The starting design was an 83-residue minibinder set against Psb28, a photosystem II reaction center protein, from Ochrophyta.

Target sequence: MVIQIQLIEGKKETTIPLIKLTKSKNKQTGTATFVFIKPKTLMEKFSLKSITGVHLLWNNKKIVTNEVDLLFSEGQPFLVRALFIFKNPKEWFEFFSFMNAYSKETGFLISFHLINQEN

Starting binder sequence: MLLVVLKKGDETRVYVMPFEEFYKLFFNNEFEEYYKKNPGLRFKANGRPVMVAIIDLDDDDDDDIITVTFKAVDGDEEFEVIN

The predicted pose of the binder on its target:
């Protein structure tokens, strides 16, 4: 079972991105924007020309975007931004299927104390 | 389980919910109604990164748009809920 994001095809990216979702309330259209700050696979000095898109992989499924921007700071790669566009509820459902699998793979145990609760 | 932070004005409420419940709230545009009906929890992410969904209820009122931000937070970070 493969659950990962790839910035470079075949290379697992372990840097967890910031993900911003924007959805129309009426049309069920929208976007997901992924932002990777200093992603590990780029900071290992692989060629920047090796980025062919951002791949979301889970189980035997894949979502790919080619809407990818590289941002540089002081001549060094600093940030990768990827845009996924969703046009209908089916595409949103598949994206959330990825998010569920990815959050289980990367987002782990939540420990909490109920501070305002009394017995 | 997903950690969800709902913000309104100066108030922040933290919730833990199954991903399926989050999905339902997201597609039915029910985050504000959920906020009004449910008190939050204070919690501490203990030693492990946690994916957090953050929704600012005030930012989406005028545009017919819902925005959710997912980010990883440090395992030692603490969130307070003001009920």
């Amino acid at each position: 079972m493969v659950i990962q994001i790839q910035l470079i095809e075949g290379k697992k990216e372990t840097t967890i991105p910031l993900i911003k979702l924007t959805k129309s309330k009426n049309k069920q259209t929208g976007t997901a924007t992924f932002v990777f700050i200093k992603p590990k696979t780029l900071m290992e000095k692989f060629s920047l020309k090796s980025i062919t898109g951002v791949h979301l992989l889970w189980n035997n499924k894949k979502i790919v975007t080619n809407e990818v921007d590289l941002l540089f700071s002081e001549g060094q790669p600093f940030l990768v931004r990827a845009l996924f566009i969703f046009k209908n509820p089916k595409e949103w459902f598949e994206f959330f299927s990825f998010m569920n699998a990815y959050s289980k793979e990367t987002g782990f145990l939540i420990s909490f104390h109920l501070i305002n609760q009394e017995n | 389980m997903l950690l969800v932070v709902l913000k309104k004005g100066d108030e922040t409420r933290v919730y833990v919910m199954p991903f399926e419940e989050f999905y339902k709230l997201f597609f039915n545009n029910e985050f504000e109604e959920y906020y009004k009906k449910n008190p939050g929890l204070r919690f501490k992410a203990n030693g492990r990164p946690v994916m957090v969904a953050i929704i600012d209820l005030d930012d989406d009122d005028d545009d017919d748009i819902i925005t959710v931000t997912f980010k990883a937070v440090d395992g030692d970070e603490e969130f307070e809920v003001i009920n």

The binder's fifth strand ran alongside a target strand, with Ile66, Val68 and Phe70 making backbone hydrogen bonds to target Lys23, Leu21 and Ile19. Its first helix laid aromatic side chains on the target helix bearing Trp92, Phe93 and Phe96, while its third strand reached target Ile110 to Ile115. No binder was made or tested, and all structures and binding effects here are predictions. Each candidate added mutations to the best binder so far, called the baseline.

The first candidate was Phe26His/Phe43Met/Asp64Tyr/Ala72Ile. Helical Phe26 had nestled among target Leu21, Lys23, Trp92 and Phe96, and strand residue Phe43 against target Ile110 and Phe112. Asp64 had bonded through its backbone to target Lys25, and Ala72 had touched target Ile16. In simulations, the variant was predicted to bind less favorably than the baseline and was dropped. No reliable binding arrangement emerged, so blame could not be assigned, although polar histidine plausibly suited that hydrophobic pocket poorly.

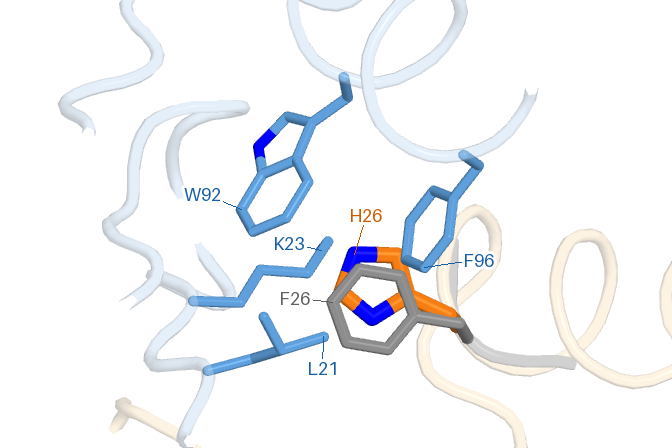
Phe26His near target Leu21, Lys23, Trp92 and Phe96, with the old side chain gray, the new one orange and target residues blue. Each close-up shows one of several predicted models, with close polar atoms joined by dashes; some don't hold up in repeat predictions, and the text doesn't count them.

Val50Ala/Phe70Leu shrank two strand residues: Val50 had touched target Ile110, and Phe70 target Ile19, Leu21 and Met99. The pair was expected to leave binding about as it was, so the baseline stayed. Ala50 only grazed the target. Leu70 lost target Met99 but kept the other contacts, including the backbone bond, which may have sufficed.

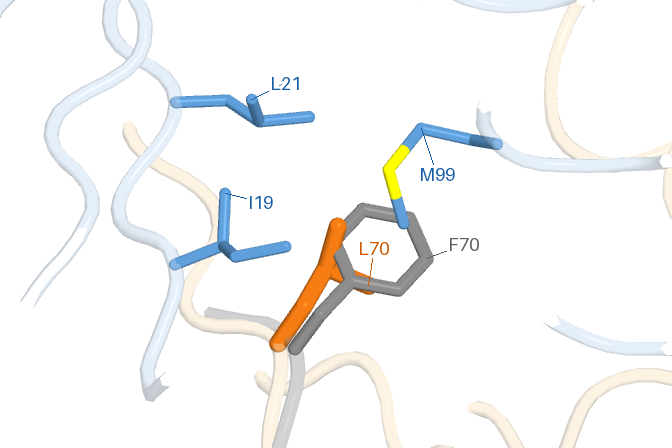
Phe70Leu with target Ile19, Leu21 and Met99.

Phe19His/Phe27Leu altered the first helix, where Phe19 had lain against target Phe96, Met99 and Asn100, and Phe27 against target Gln28. Predicted affinity stood roughly level with the baseline, which was retained. His19 traded its packing for a hydrogen bond to target Ser103, while Leu27 reached target Lys23, Trp92, Phe93 and Phe96. Gains and losses may have cancelled.

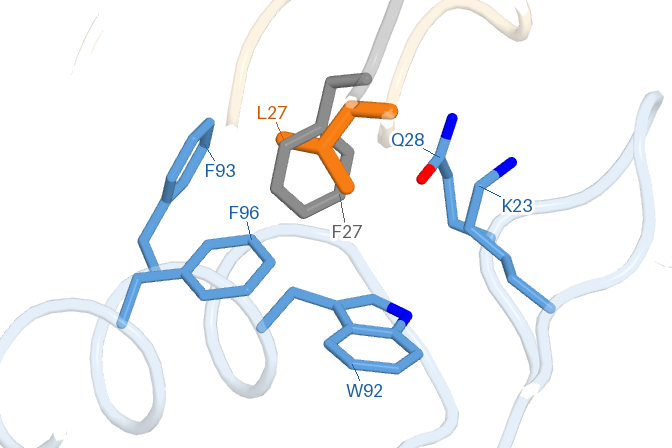
Phe27Leu with target Lys23, Gln28, Trp92, Phe93 and Phe96.

Asn46Leu/Ala72Thr replaced a loop residue touching target Ser111 and the strand residue touching target Ile16. Once both were in the sequence, computed affinity was essentially unchanged, and neither was kept. Leu46 found no steady partner and Thr72 merely brushed target Ile16, suggesting that the original contacts had contributed little.

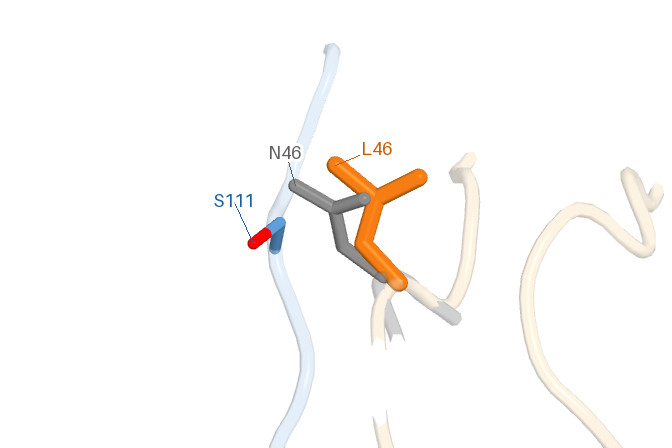
Asn46Leu beside target Ser111.

Phe19Lys/Tyr23Leu removed two helical rings, the first covering target Phe96, Met99 and Asn100, the second target Phe93 and Phe96. Modelled affinity turned out about the same, leaving the baseline in place. Lys19 held only target Asn100, and Leu23 only target Phe96. Apparently the remaining interface could tolerate thinner packing here.

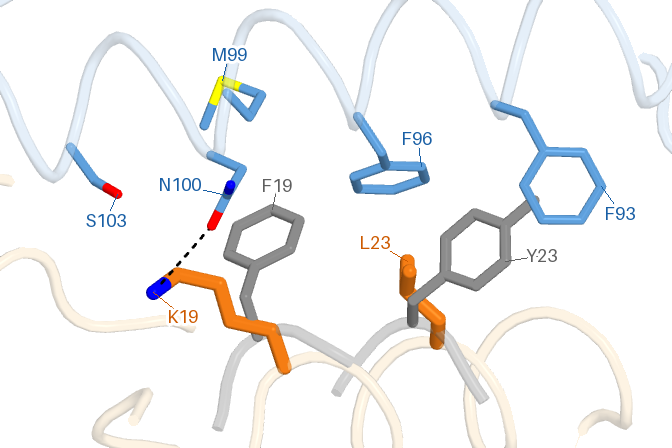
Phe19Lys/Tyr23Leu with target Phe93, Phe96, Met99, Asn100 and Ser103.

Asn29Asp/Arg48Ile changed two loops. Asn29 had hydrogen-bonded to target Lys23 and the backbone of target Lys25, while Arg48 had skimmed target Leu109. After these mutations, predicted affinity was much the same, and they were set aside. Asp29 lost the bonds but stayed against target Lys25, and Ile48 grazed target Ile110. A negative charge near lysines may have offset the loss.

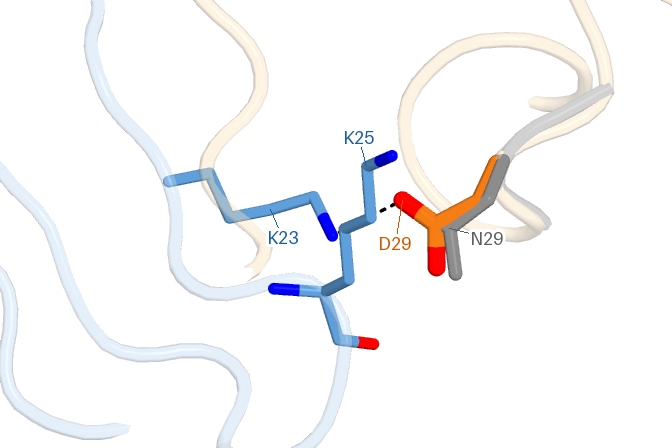
Asn29Asp beside target Lys23 and Lys25.

In Arg48Pro/Ile65Asn/Phe70Tyr/Ala72Asn, the loop arginine near target Leu109 changed along with fifth-strand residues touching target Thr22 (Ile65), Ile19, Leu21 and Met99 (Phe70), and Ile16 (Ala72). The modelled complex was less favorable than the baseline, and the candidate was discarded. The strand's contacts survived, Pro48 settled on target Leu109, and Asn72 added target Phe108. Polar groups against largely hydrophobic partners may have been costly, and asparagine generally forms strands poorly.

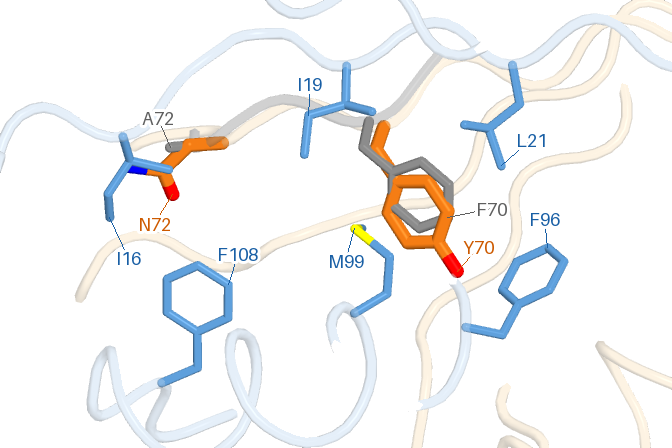
Phe70Tyr/Ala72Asn with target Ile16, Ile19, Leu21, Phe96, Met99 and Phe108.

Phe22Leu/Asn46Asp changed a helical contact with target Phe96 and the loop contact with target Ser111. It was expected to improve binding and became the baseline. Leu22 had no steady contact, but Asp46 bonded to target Ser111 through both backbone and side chain and touched target His113. Binder Lys44 gained a backbone bond to that histidine. This added pairing probably helped, though neither mutation was tried alone.

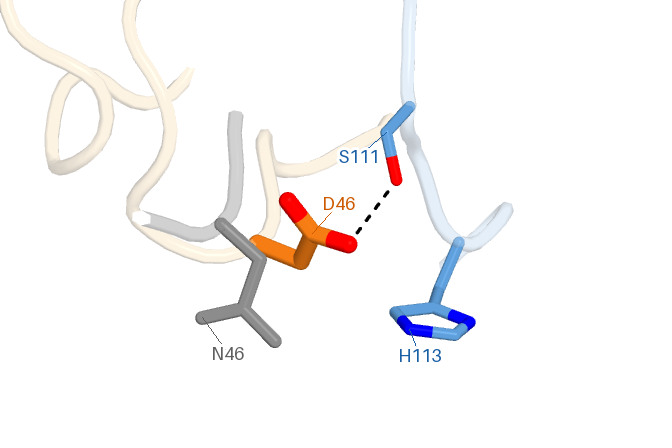
Asn46Asp with target Ser111 and His113.

Next came Leu2Tyr/Tyr23Phe/Phe26Tyr/Asp46Gln. First-strand Leu2 had grazed target Ile110, the two helical rings had shared target Phe96, and Asp46 had gripped target Ser111 and His113. Computed affinity stood below the baseline, so all were rejected. Tyr2 bonded to target Ser103 and both rings kept their packing, but Gln46 retained only the backbone bond to target Ser111. That loss, or the hydroxyl in the pocket of residue 26, could have been responsible.

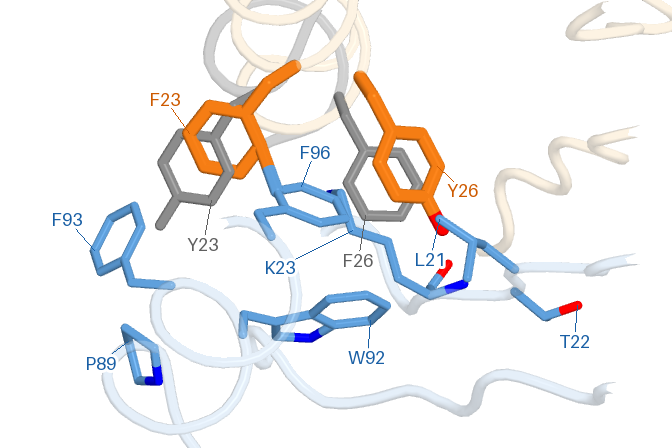
Phe26Tyr/Tyr23Phe with target Leu21, Lys23, Trp92, Phe93 and Phe96.

Phe43Met/Val68Ala replaced strand residues that had contacted target Phe112 and, through the backbone, target Leu21. With both in place, predicted affinity was lower, and the baseline was kept. Met43 touched target Phe112 and Leu114, and Ala68 preserved the backbone bond. The contacts did not explain the decline, but alanine's weaker preference for strands might.

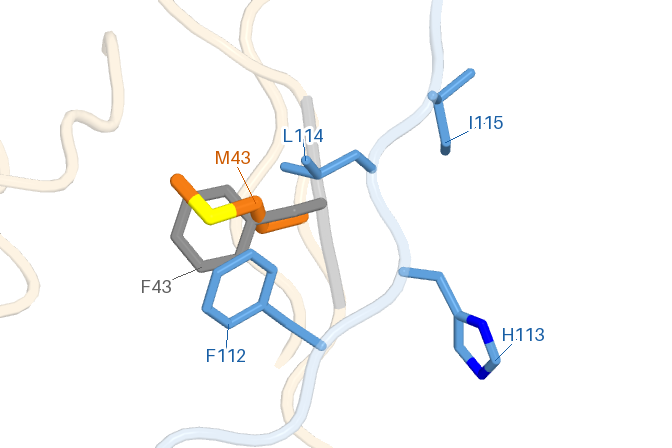
Phe43Met with target Phe112, His113, Leu114 and Ile115.

Leu3Ile/Lys44Ser/Pro49Tyr/Thr69Ala involved strand residues touching target Ile110 (Leu3), His113 and Ile115 (Lys44), and Leu18 (Thr69), plus a loop proline grazing target Gly107 and Phe108. Modelled affinity turned out lower, and the set was abandoned. Tyr49 reached target Ile16 and Ser44 kept its backbone bond, but all the mutated strand positions lost their packing, a likely cost.

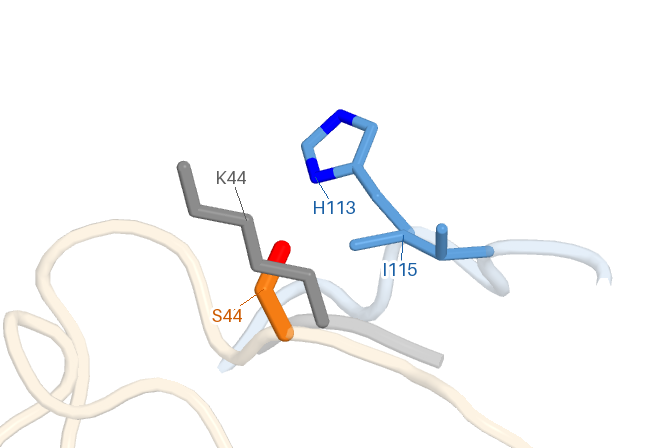
Lys44Ser beside target His113 and Ile115.

Lys44Arg/Ile54Tyr changed the lysine beside target His113 and Ile115 and a fourth-strand residue with no steady target contact. Afterward, predicted affinity was higher, and both mutations entered the baseline. Arg44 reproduced the lysine's contacts and Tyr54 made none, leaving the gain unexplained.

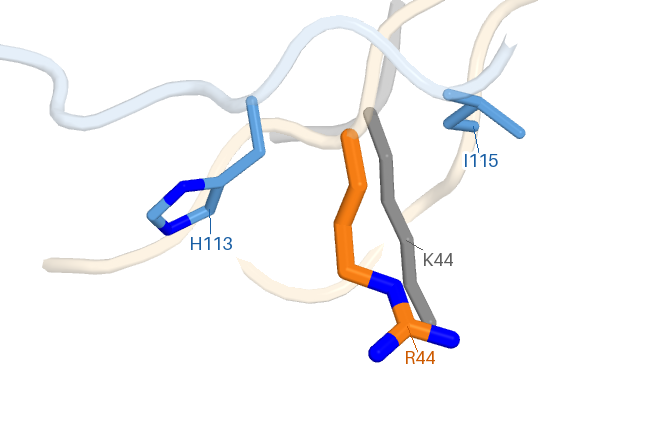
Lys44Arg beside target His113 and Ile115.

Arg42Leu/Phe43Ile/Arg44Val/Phe70Leu rewrote the third strand, where the arginines had made backbone bonds to target Ile115 and His113, and Phe43 had touched target Phe112 and Leu114. It also shrank the ring on target Met99. In simulations the variant was predicted to bind less favorably and was dropped. Both backbone bonds vanished, as did contacts with target Leu114 and Met99. Since Phe70Leu had been tolerated earlier, the third strand was the likelier cause.

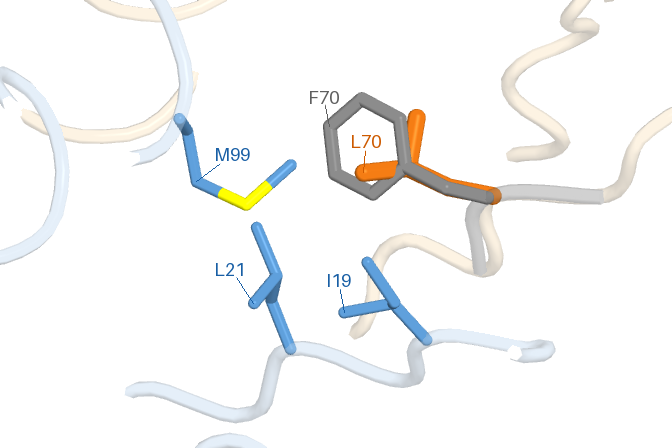
Phe70Leu with target Ile19, Leu21 and Met99.

Phe27Met/Leu41Ile replaced the helical ring touching target Gln28 and a loop residue that by then lacked a steady partner. The pair was expected to strengthen binding and was carried forward. Met27 spread across target Lys23, Gln28, Pro89 and Trp92, adding a backbone hydrogen bond to the glutamine, while Ile41 met target Ile115. Flexible methionine may have fitted this mixed surface better than a rigid ring, though the credit could not be divided.

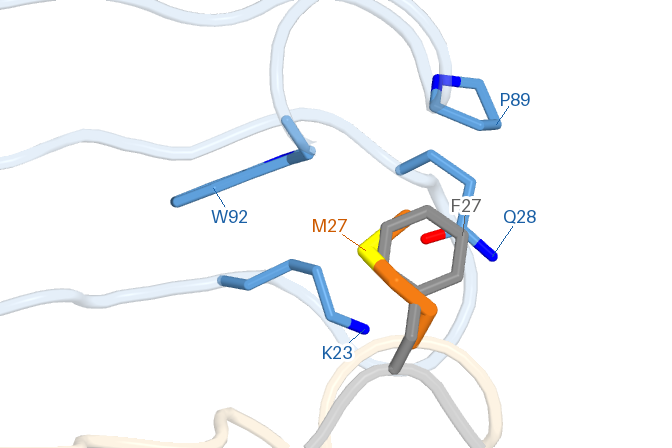
Phe27Met with target Lys23, Gln28, Pro89 and Trp92.

Arg44Lys/Ala45Leu altered the end of the third strand and the following loop, where neither residue now held the target steadily. Predicted affinity stood about level with the baseline, which remained. The replacements made no steady contact either, consistent with their small effect.

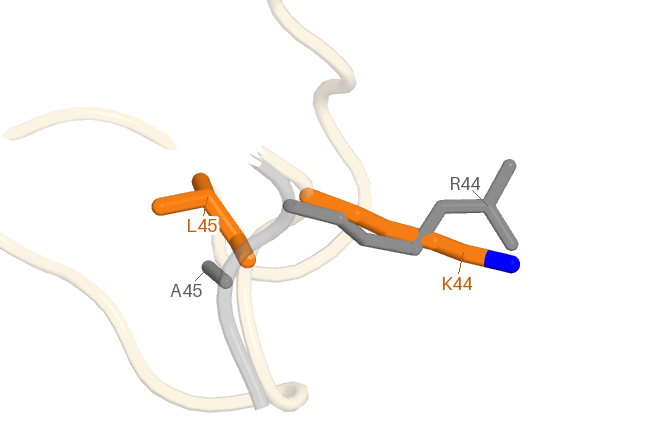
Arg44Lys/Ala45Leu, with no target residue close enough to draw.

Pro18Ser/Arg44Lys/Glu80Ile/Ile82Asn changed two loop and two strand residues, all without steady target contacts. Once they were introduced, computed affinity was higher, making this the baseline. None gained a partner, and binder Phe26 and Asn29 even lost hydrogen bonds to the target. The contacts offered no explanation; an effect on the binder's own fold was possible.

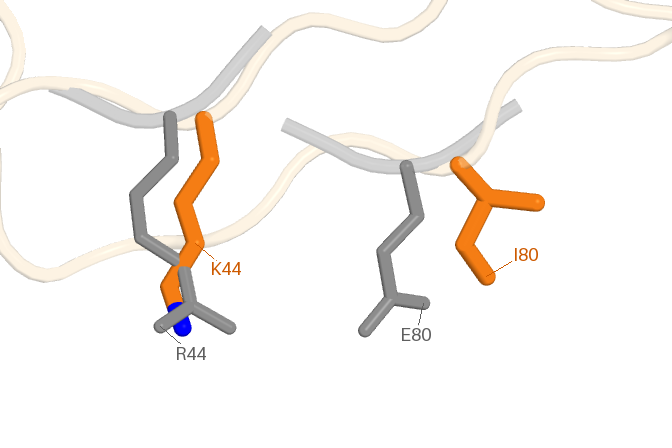
Arg44Lys/Glu80Ile, with no target residue close enough to draw.

In Phe19Leu/Asn29Phe/Val68Ala/Ala72Thr, the outgoing residues had touched target Met99, Asn100, Ser103 and Leu109 (Phe19), Lys25 (Asn29), Leu21 (Val68), and Ile16 and Phe108 (Ala72). Predicted affinity turned out far lower, and the candidate was rejected. Phe29 spread along target Lys23 to Lys25, but Leu19 lost target Ser103 and Leu109, Ala68 its packing on target Leu21, and Thr72 target Ile16. Binder Met1 also lost a backbone bond to target Ile110. The losses probably compounded, since changes at 19 and 72 had been tolerated before.

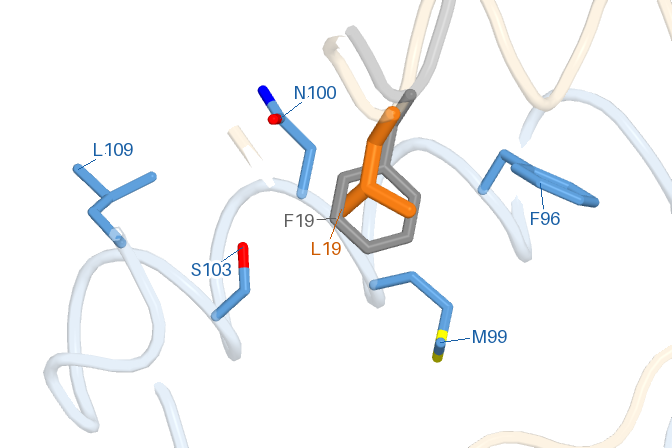
Phe19Leu with target Phe96, Met99, Asn100, Ser103 and Leu109.

Asn29Gly/Ala72Tyr changed the loop residue on target Lys25 and the alanine against target Ile16 and Phe108. After these mutations, modelled affinity was lower, so the baseline held. Gly29 scarcely reached the lysine, and Tyr72 kept only the isoleucine. Binder Met1 and Met51 lost backbone bonds to target Ile110 and Phe108, suggesting that the bulky ring had displaced that target loop.

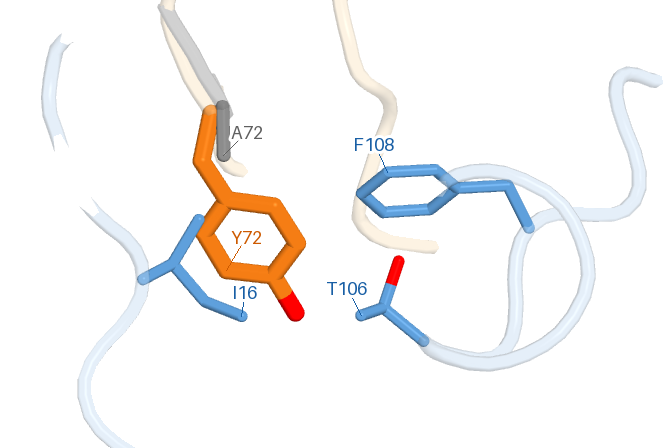
Ala72Tyr with target Ile16, Thr106 and Phe108.

Lys36Glu/Ala45Leu/Lys71Val/Val81Ser changed a second-helix residue and two loop residues without steady target contacts, plus fifth-strand Lys71, which had touched target Leu18. In simulations the variant was predicted to bind more favorably and became the baseline. None of the new residues held the target steadily, but binder Phe26 and Asn29 regained hydrogen bonds to target Lys23. The benefit was presumably indirect, perhaps through valine's preference for strands.

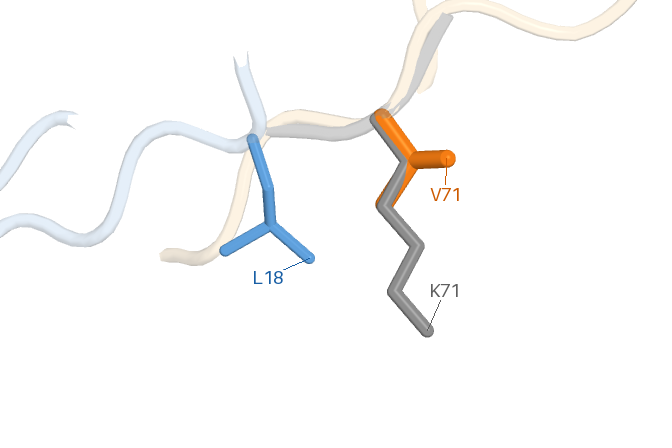
Lys71Val beside target Leu18.

That candidate was the best overall, predicted to bind far better than the starting design, with a confidently modelled interface. It carried Pro18Ser, Phe22Leu, Phe27Met, Lys36Glu, Leu41Ile, Ala45Leu, Asn46Asp, Ile54Tyr, Lys71Val, Glu80Ile, Val81Ser and Ile82Asn, while position 44 had returned to lysine.

Final binder sequence: MLLVVLKKGDETRVYVMSFEELYKLFMNNEFEEYYEKNPGIRFKLDGRPVMVAYIDLDDDDDDDIITVTFVAVDGDEEFISNN

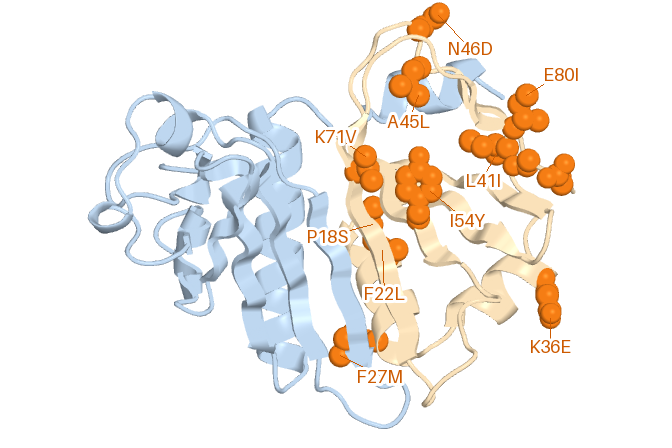
The final complex, with the target pale blue, the binder pale orange and side chains differing from the start as orange spheres.

The predictions favored a binder that paired its backbone with target Ile19 to Lys25 and covered the neighboring hydrophobic surface. On the binder's fifth strand, that meant Val68 against target Leu21, phenylalanine or leucine at 70, and a small residue at 72. On its helix, it meant Phe26 in the pocket beside target Trp92 and Phe96, flexible Met27 reaching target Pro89, and a polar residue at 29 near the target lysines. Rings at 19 and 23 broadened the packing but had been replaceable early on.

A second anchor lay at target Phe108 and Ile110, held by backbone bonds from binder Met51 and Met1 and by hydrophobic Leu3, Val16, Phe43, Pro49 and Val50. The earlier pairing around binder Asp46 did not persist. The predictions disfavored candidates with a more polar ring at 26, a replacement for Phe43, alanine at 68 or a bulky residue at 72, although each of these was seen only alongside other mutations.